The target was a bacterial SET domain-containing protein-lysine N-methyltransferase.

Target sequence: MEGLEIKNTEQKGRGVFATRDFREGDLIETCHIIECPEQDTELIDRTFLYNYYFNWGPKRNKVAIALGYGSLYNHSYEPNGVYTKDFDKKLLIFKCLKPIKKGEEITVLYRDNPNDKTPVWFEVKK

Starting minibinder sequence: GAGVSSDPDEIKAMTREILAKMDRIAEELGAPPEAKENLKKLRKAMRQRVGGKSMSVDIENYDVEATMFEIIDQIEDEAQREVMRSLLEAAIAE

In silico complex, binder last:
Amino acid sequence: MEGLEIKNTEQKGRGVFATRDFREGDLIETCHIIECPEQDTELIDRTFLYNYYFNWGPKRNKVAIALGYGSLYNHSYEPNGVYTKDFDKKLLIFKCLKPIKKGEEITVLYRDNPNDKTPVWFEVKK
Amino acid sequence: GAGVSSDPDEIKAMTREILAKMDRIAEELGAPPEAKENLKKLRKAMRQRVGGKSMSVDIENYDVEATMFEIIDQIEDEAQREVMRSLLEAAIAE
């Protein structure tokens, strides 16, 4: 990956680090995703992939695995990166939120939609 | 409280642990088939909220247990709702 490297961190496993400077608005990485078939989602939840997949689709009712470094960026409440999802092109896109210097870890806030009120189920009639 | 966190990894771990305990308790007690189906629905609802890397909710001081109770209370059938509440209460008590 141009401008990126994977390094171990002391407390959060691996992380993605800058090997050059990034300016606000710069593209960091464009990740292709693989959508998981719906019937496999219960199985994937019982595996280590539970910590790495992304909820996918406009209704967040699918799961997807990001290629490249897409699942290796660590979470921060004071991030220097940001991600967006392109459902039509099946892309997860990371961009620079604020200046990143060579050697710094690239982090994102992992949050899609703050107001999910989707109903879970309806009563089953007897 | 015990189910409150702002750490995504801790929220996911608590969610997975509670759901696994509910599965085990339901199996040990011979819970009716509806309980297994409702547990699948609860797992899906929690996955859509806090599963994986991306979350759909504000997770600052997120209360996993309270959220699960809120979801279970949407079950219209009283008997099914009470079974699910009992499973959740038992899982939390462990």
């Amino acid at each position: 990956m141009e401008g990126l490297e994977i390094k171990n961190t002391e407390q959060k496993g691996r992380g993605v680090f800058a090997t050059r400077d990034f300016r606000e608005g710069d593209l960091i990485e464009t990740c292709h995703i693989i959508e998981c078939p719906e019937q496999d989602t219960e199985l994937i939840d019982r595996t280590f992939l539970y910590n790495y997949y992304f909820n996918w689709g406009p209704k967040r009712n699918k799961v997807a695995i990001a290629l490249g470094y897409g699942s290796l960026y660590n979470h921060s409440y004071e991030p220097n990166g940001v991600y967006t999802k392109d459902f039509d092109k099946k892309l997860l896109i990371f961009k620079c939120l604020k200046p990143i210097k060579k050697g710094e870890e690239i982090t994102v806030l992992y949050r899609d939609n703050p107001n999910d009120k989707t109903p879970v189920w309806f009563e089953v009639k007897k | 409280g015990a189910g409150v966190s702002s750490d995504p990894d801790e929220i996911k771990a608590m969610t997975r642990e509670i759901l696994a305990k509910m599965d085990r308790i339901a199996e040990e007690l011979g819970a009716p088939p509806e309980a297994k189906e409702n547990l699948k629905k609860l797992r899906k609802a929690m996955r859509q909220r806090v599963g994986g890397k991306s979350m759909s909710v504000d997770i600052e001081n997120y209360d996993v247990e309270a959220t699960m109770f809120e979801i279970i209370d949407q079950i219209e059938d009283e008997a099914q709702r009470e079974v699910m509440r009992s499973l959740l209460e038992a899982a939390i008590a462990e």

All structures and changes in binding described here came from prediction, not experiment.

The first candidate carried N38E in the binder's second helix, where N38 only grazed target W121. Predicted binding was essentially unchanged, and the starting design remained the current lead. E38 found no lasting partner, suggesting that this position contributed little.

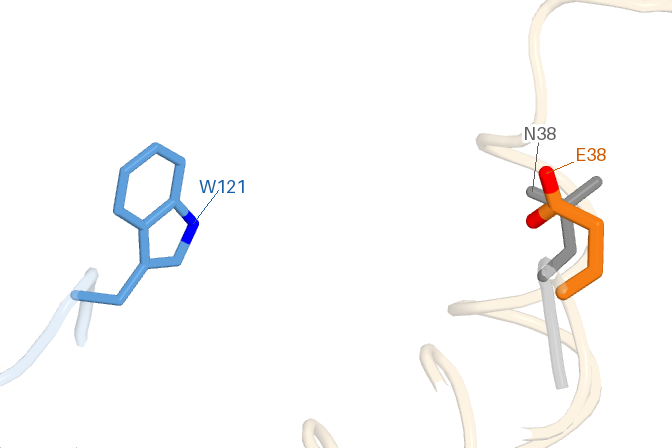
N38E near target W121, with the old side chain gray, the new one orange and target residues blue. Each close-up shows one of several predicted models, with close polar atoms joined by dashes; the text goes by what most predictions agree on, which may be fewer bonds.

The next candidate combined Q48L, K53T and I59T. Binder Q48 had hydrogen-bonded to target R60 through its backbone, and I59 had rested on target Y77. Loop residue K53 had lain against target Y52, F54, S71 and Y110, bonding to the backbones of S71 and Y73. The candidate badly underperformed the current lead in silico and was dropped. No reliable pose emerged. Threonine was probably too short to replace the lysine, although the edits could not be separated.

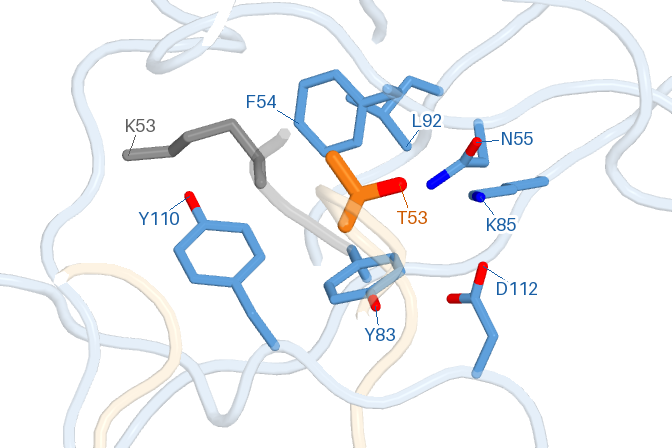
K53T laid onto the earlier design's pose, with target F54, Y83, K85 and Y110.

K12R changed a lysine in the binder's first helix that leaned on target Y50. The edit was predicted to improve binding, and this candidate became the current lead. R12 kept Y50 and also reached target N51, plausibly because its broad guanidinium group covered more of this aromatic and polar patch.

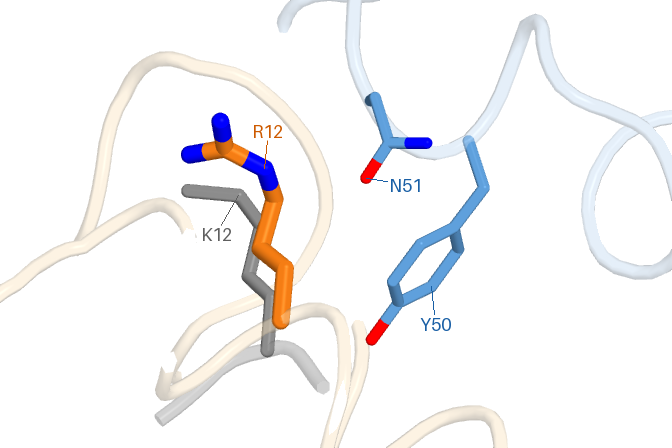
K12R beside target Y50 and N51.

I59P, E60R and E65D came together. Binder loop residues I59 and E60 both lay against target Y77, while E65, in the third helix, had no regular contact. By the model, this candidate was more likely to bind, and all three edits were carried forward. P59 and R60 still met Y77 and D65 remained free, so the contacts did not explain the gain. Proline may have stiffened the loop, or arginine may have suited the tyrosine ring better.

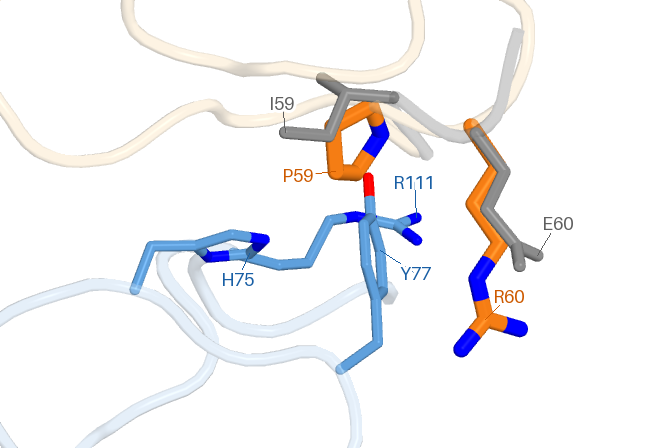
I59P and E60R with target H75, Y77 and R111.

K41L and G52D altered a second-helix lysine touching target W121 and a loop glycine brushing target Y50 and Y53. The pair was expected to hurt binding severely and was discarded. L41 retained W121, while D52 met target Y53, F54 and N55 and formed a salt bridge with target R60. However, binder G51 lost its bond to N55, and R12 lost target N51. A side chain at 52 may have distorted the loop, though K41L could also have contributed.

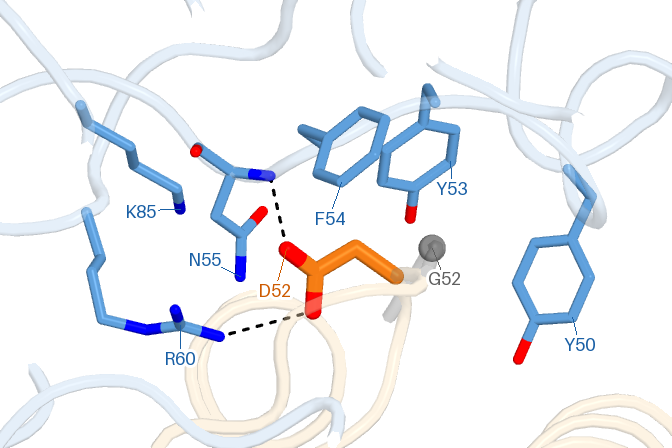
G52D among target Y53, F54, N55 and R60.

D23E lengthened a first-helix acid that formed a salt bridge with target R46. It performed on a par with the current lead in silico and was not kept. E23 made the same bridge, so either length apparently served.

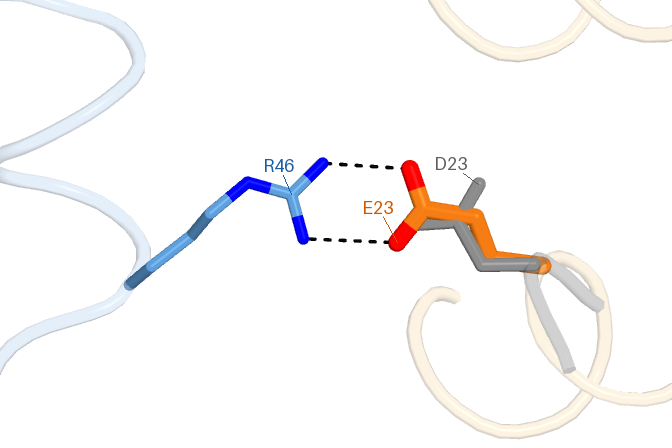
D23E facing target R46.

Another candidate carried K41W, K53L and Q74L. Binder K41 had touched target W121, third-helix Q74 had touched target V120, and K53 had bonded to the target's S71 backbone from among the aromatic residues. The combination was predicted to impair binding and was set aside. W41 and L74 shifted to target K125 and F122, respectively. L53 kept the aromatic contacts but could not donate the bond to S71, a plausible but unisolated cause.

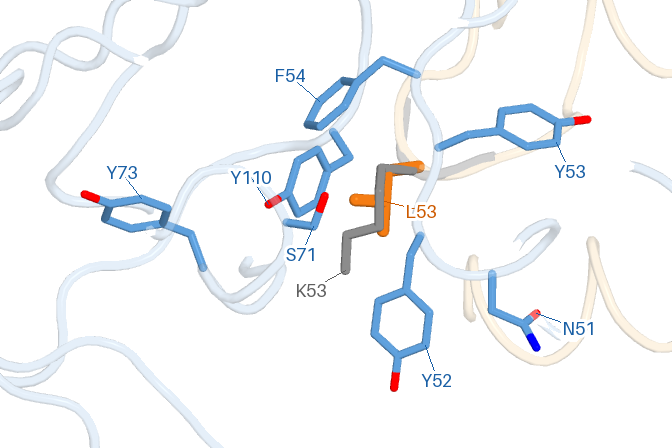
K53L with target Y52, F54, S71 and Y110.

N38A was paired with K53R. In the current lead, binder N38 rested on target W121, and K53 still occupied the pocket lined by target Y52, F54 and Y110. This candidate outperformed the current lead in silico and replaced it, with both edits retained. A38 gave up W121. R53 kept the aromatic contacts and hydrogen-bonded to target Y110 and the backbones of N51, S71 and Y73. Arginine's additional donors offered the likeliest explanation, although it was never tested alone.

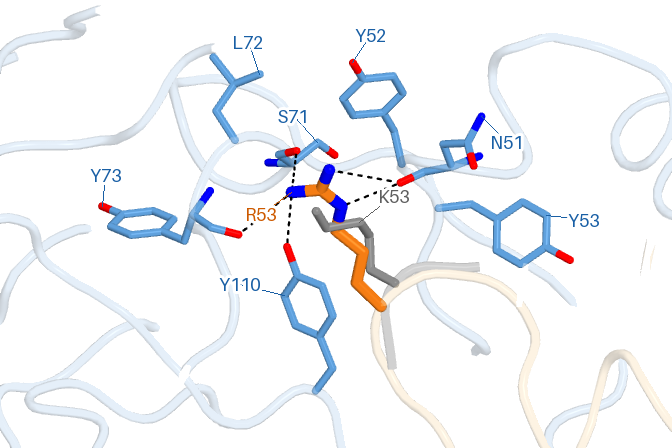
K53R with target N51, Y52, S71, Y73 and Y110.

R49L, R53P and R60E followed. Binder R49, in the second helix, had no persistent partner, R53 filled the aromatic pocket, and R60 lay on target Y77 and bonded to it through its backbone. The model rated this candidate far less likely to bind, and it was rejected. Its placement was uncertain. Proline lacks both arginine's reach and a backbone NH, so it could have disrupted the pocket and the backbone pairing with target Y53, but the other edits were also suspect.

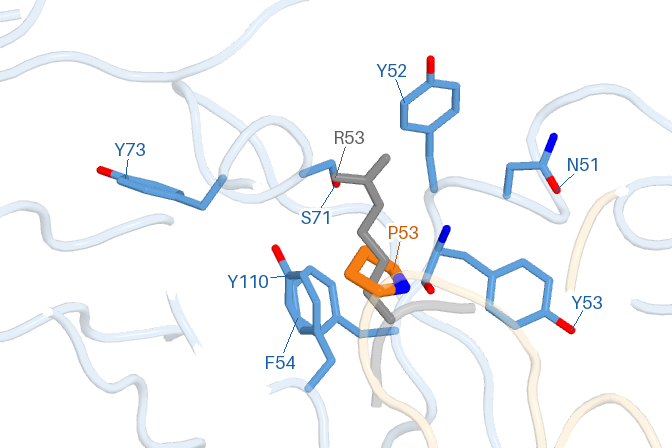
R53P with target Y52, Y53, F54 and Y110.

R12K and K44T changed the binder arginine spanning target Y50 and N51 and a second-helix lysine that formed a salt bridge with target E38. Together they were expected neither to help nor to hurt, and the current lead stayed. Binder K12 held Y50 but lost N51, and T44 had no regular contact. Neither lost interaction seemed essential, so arginine's earlier advantage at 12 may have depended on context.

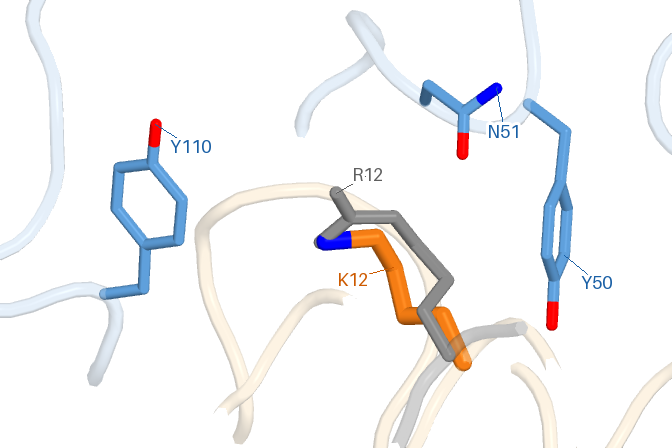
R12K with target Y50, N51 and Y110.

R12Y, R49W and G51E replaced the binder's contact with target Y50 and N51, the unpartnered R49, and a loop glycine whose backbone bonded to target N55. Binding was predicted to be greatly impaired, and none was kept. The model could not place this candidate with confidence. Crowding at 49 or 51 was possible, as was the loss of arginine at 12.

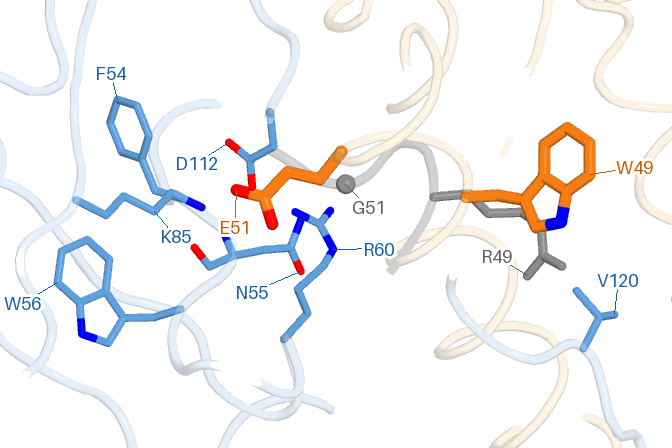
G51E and R49W laid onto the earlier design's pose, with target N55, W56, R60 and V120.

R49L and R60E returned, now with R53K, again changing the binder's free R49, its R60 on target Y77 and its pocket arginine. This candidate fell far short of the current lead in silico and was dropped. L49 made no lasting contact and E60 kept Y77. K53 stayed in the pocket but lacked arginine's bonds to target N51, Y73 and Y110. Because earlier leads had accommodated K53 and E60, R49L may have added to the cost of undoing those edits.

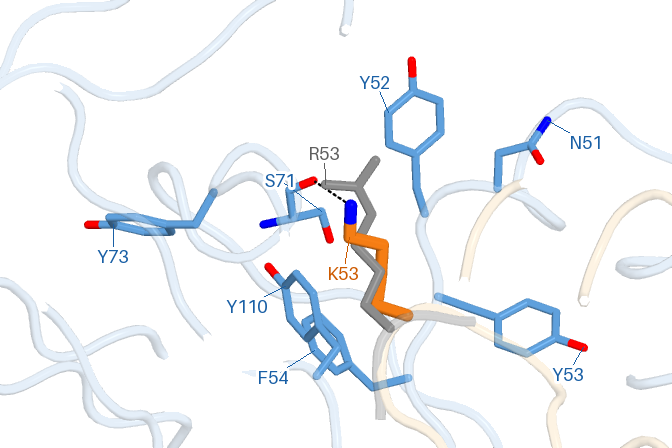
R53K with target N51, S71, Y73 and Y110.

D7W, M55R and Q74L were combined next. Binder loop residue D7 had formed a salt bridge with target K12, M55 had paired its backbone with target Y110 and D112, and Q74 had no stable partner in this lead. The set was expected to hurt binding greatly and was not adopted. W7 lay on target H75 and Y110, R55 kept only D112, and L74 skimmed target F122. Binder S6, P8 and D9 also lost contacts, suggesting that the bulky tryptophan unsettled its neighbours, though its effect was not isolated.

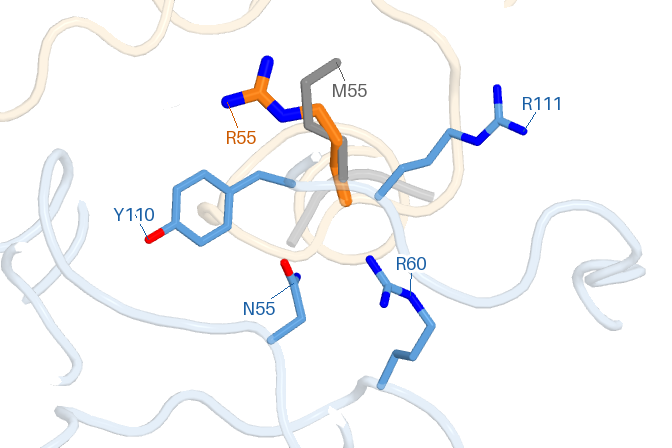
M55R with target N55, R60, Y110 and R111.

R49F alone changed the second-helix arginine that had no consistent target contact. By the model, the binder became much less likely to bind, and the current lead stood. F49 reached target K117, T118 and P119, while binder P8, R12 and K44 lost interactions with target Y110, N51 and E38, respectively. Since leucine and tryptophan here had also accompanied large losses, arginine may have supported the binder's shape or charge balance in a way that hydrophobic residues could not.

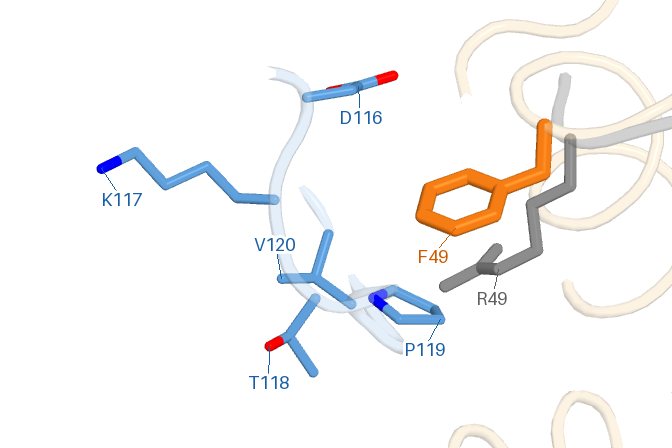
R49F beside target K117, T118 and P119.

A38H, L42F and R43M all lay in the binder's second helix. A38 and L42 had no regular contacts, while R43 formed a salt bridge with target E42 and sat near the like-charged target R46. The candidate heavily underperformed in silico and was discarded. H38 touched target W121, F42 and M43 found no partners, and the binder shifted, breaking the bridges from its D7 and D9 to target K12. Losing the E42 bridge or crowding the binder with phenylalanine could have been responsible.

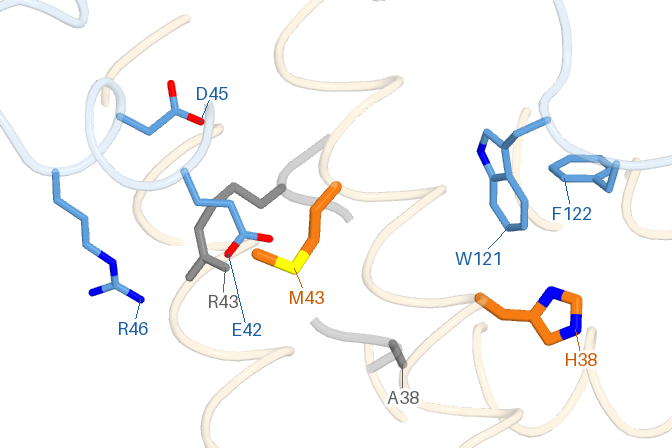
R43M and A38H with target E42, R46 and W121.

D9M, L39I and R60K changed a first-helix acid paired with target K12, a second-helix leucine without target contacts, and the binder arginine on target Y77. No appreciable change in binding was predicted, so the current lead remained. M9 met target N51, I39 stayed uninvolved, and K60 preserved the Y77 contacts. The bridges to target K12 disappeared, suggesting that they were dispensable or that new contacts compensated.

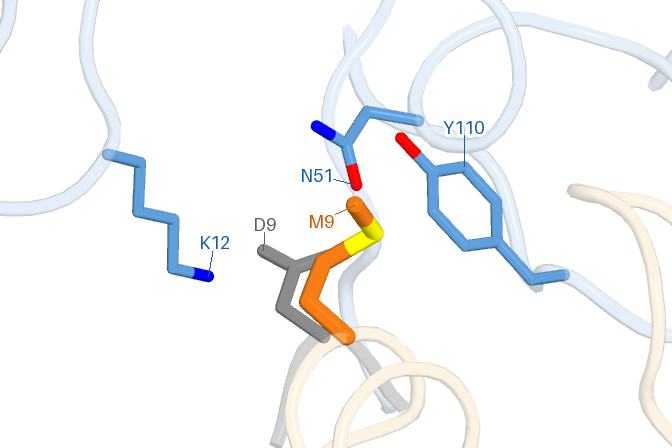
D9M with target K12, N51 and Y110.

The best design was the candidate that introduced N38A and K53R, which also carried K12R, I59P, E60R and E65D. It far outperformed the starting design in silico, with a confidently modelled interface.

Final sequence: GAGVSSDPDEIRAMTREILAKMDRIAEELGAPPEAKEALKKLRKAMRQRVGGRSMSVDPRNYDVDATMFEIIDQIEDEAQREVMRSLLEAAIAE

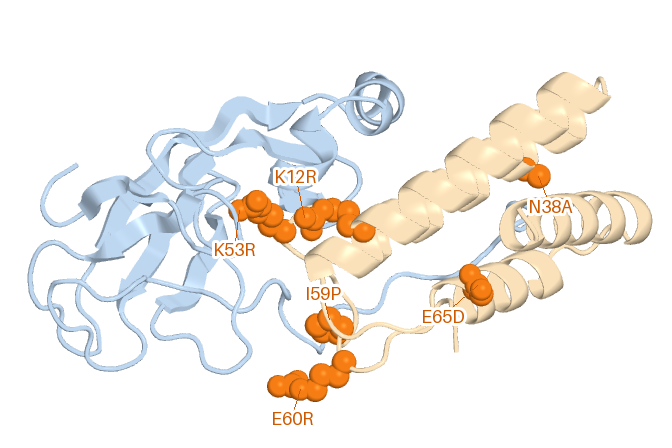
The final complex, with the target pale blue, the binder pale orange and the changed side chains as orange spheres.

Overall, the predictions favored a long, positive hydrogen-bond donor at binder position 53, preferably arginine, reaching between target Y52, F54 and Y110 to the backbone beyond. Around it, they favored glycines at 51 and 52 and intact backbone bonds from binder 51 and 53–55 to target Y53, N55, R60, Y110 and D112. Target Y50 suited a basic residue at binder 12, with arginine helping in one setting, and target Y77 suited proline at 59 with arginine or lysine at 60. The best design also set binder R43 and R47 against target E42 and D45, whereas the binder's salt bridges from 9 and 44 appeared replaceable.

The predictions argued against hydrophobic replacements for binder R49 and, less directly because edits came together, against short or nonpolar residues at 53, acids at 51, 52 or 60, and added bulk at 7 or 42. New contacts were no guarantee of better predicted binding when established ones were lost.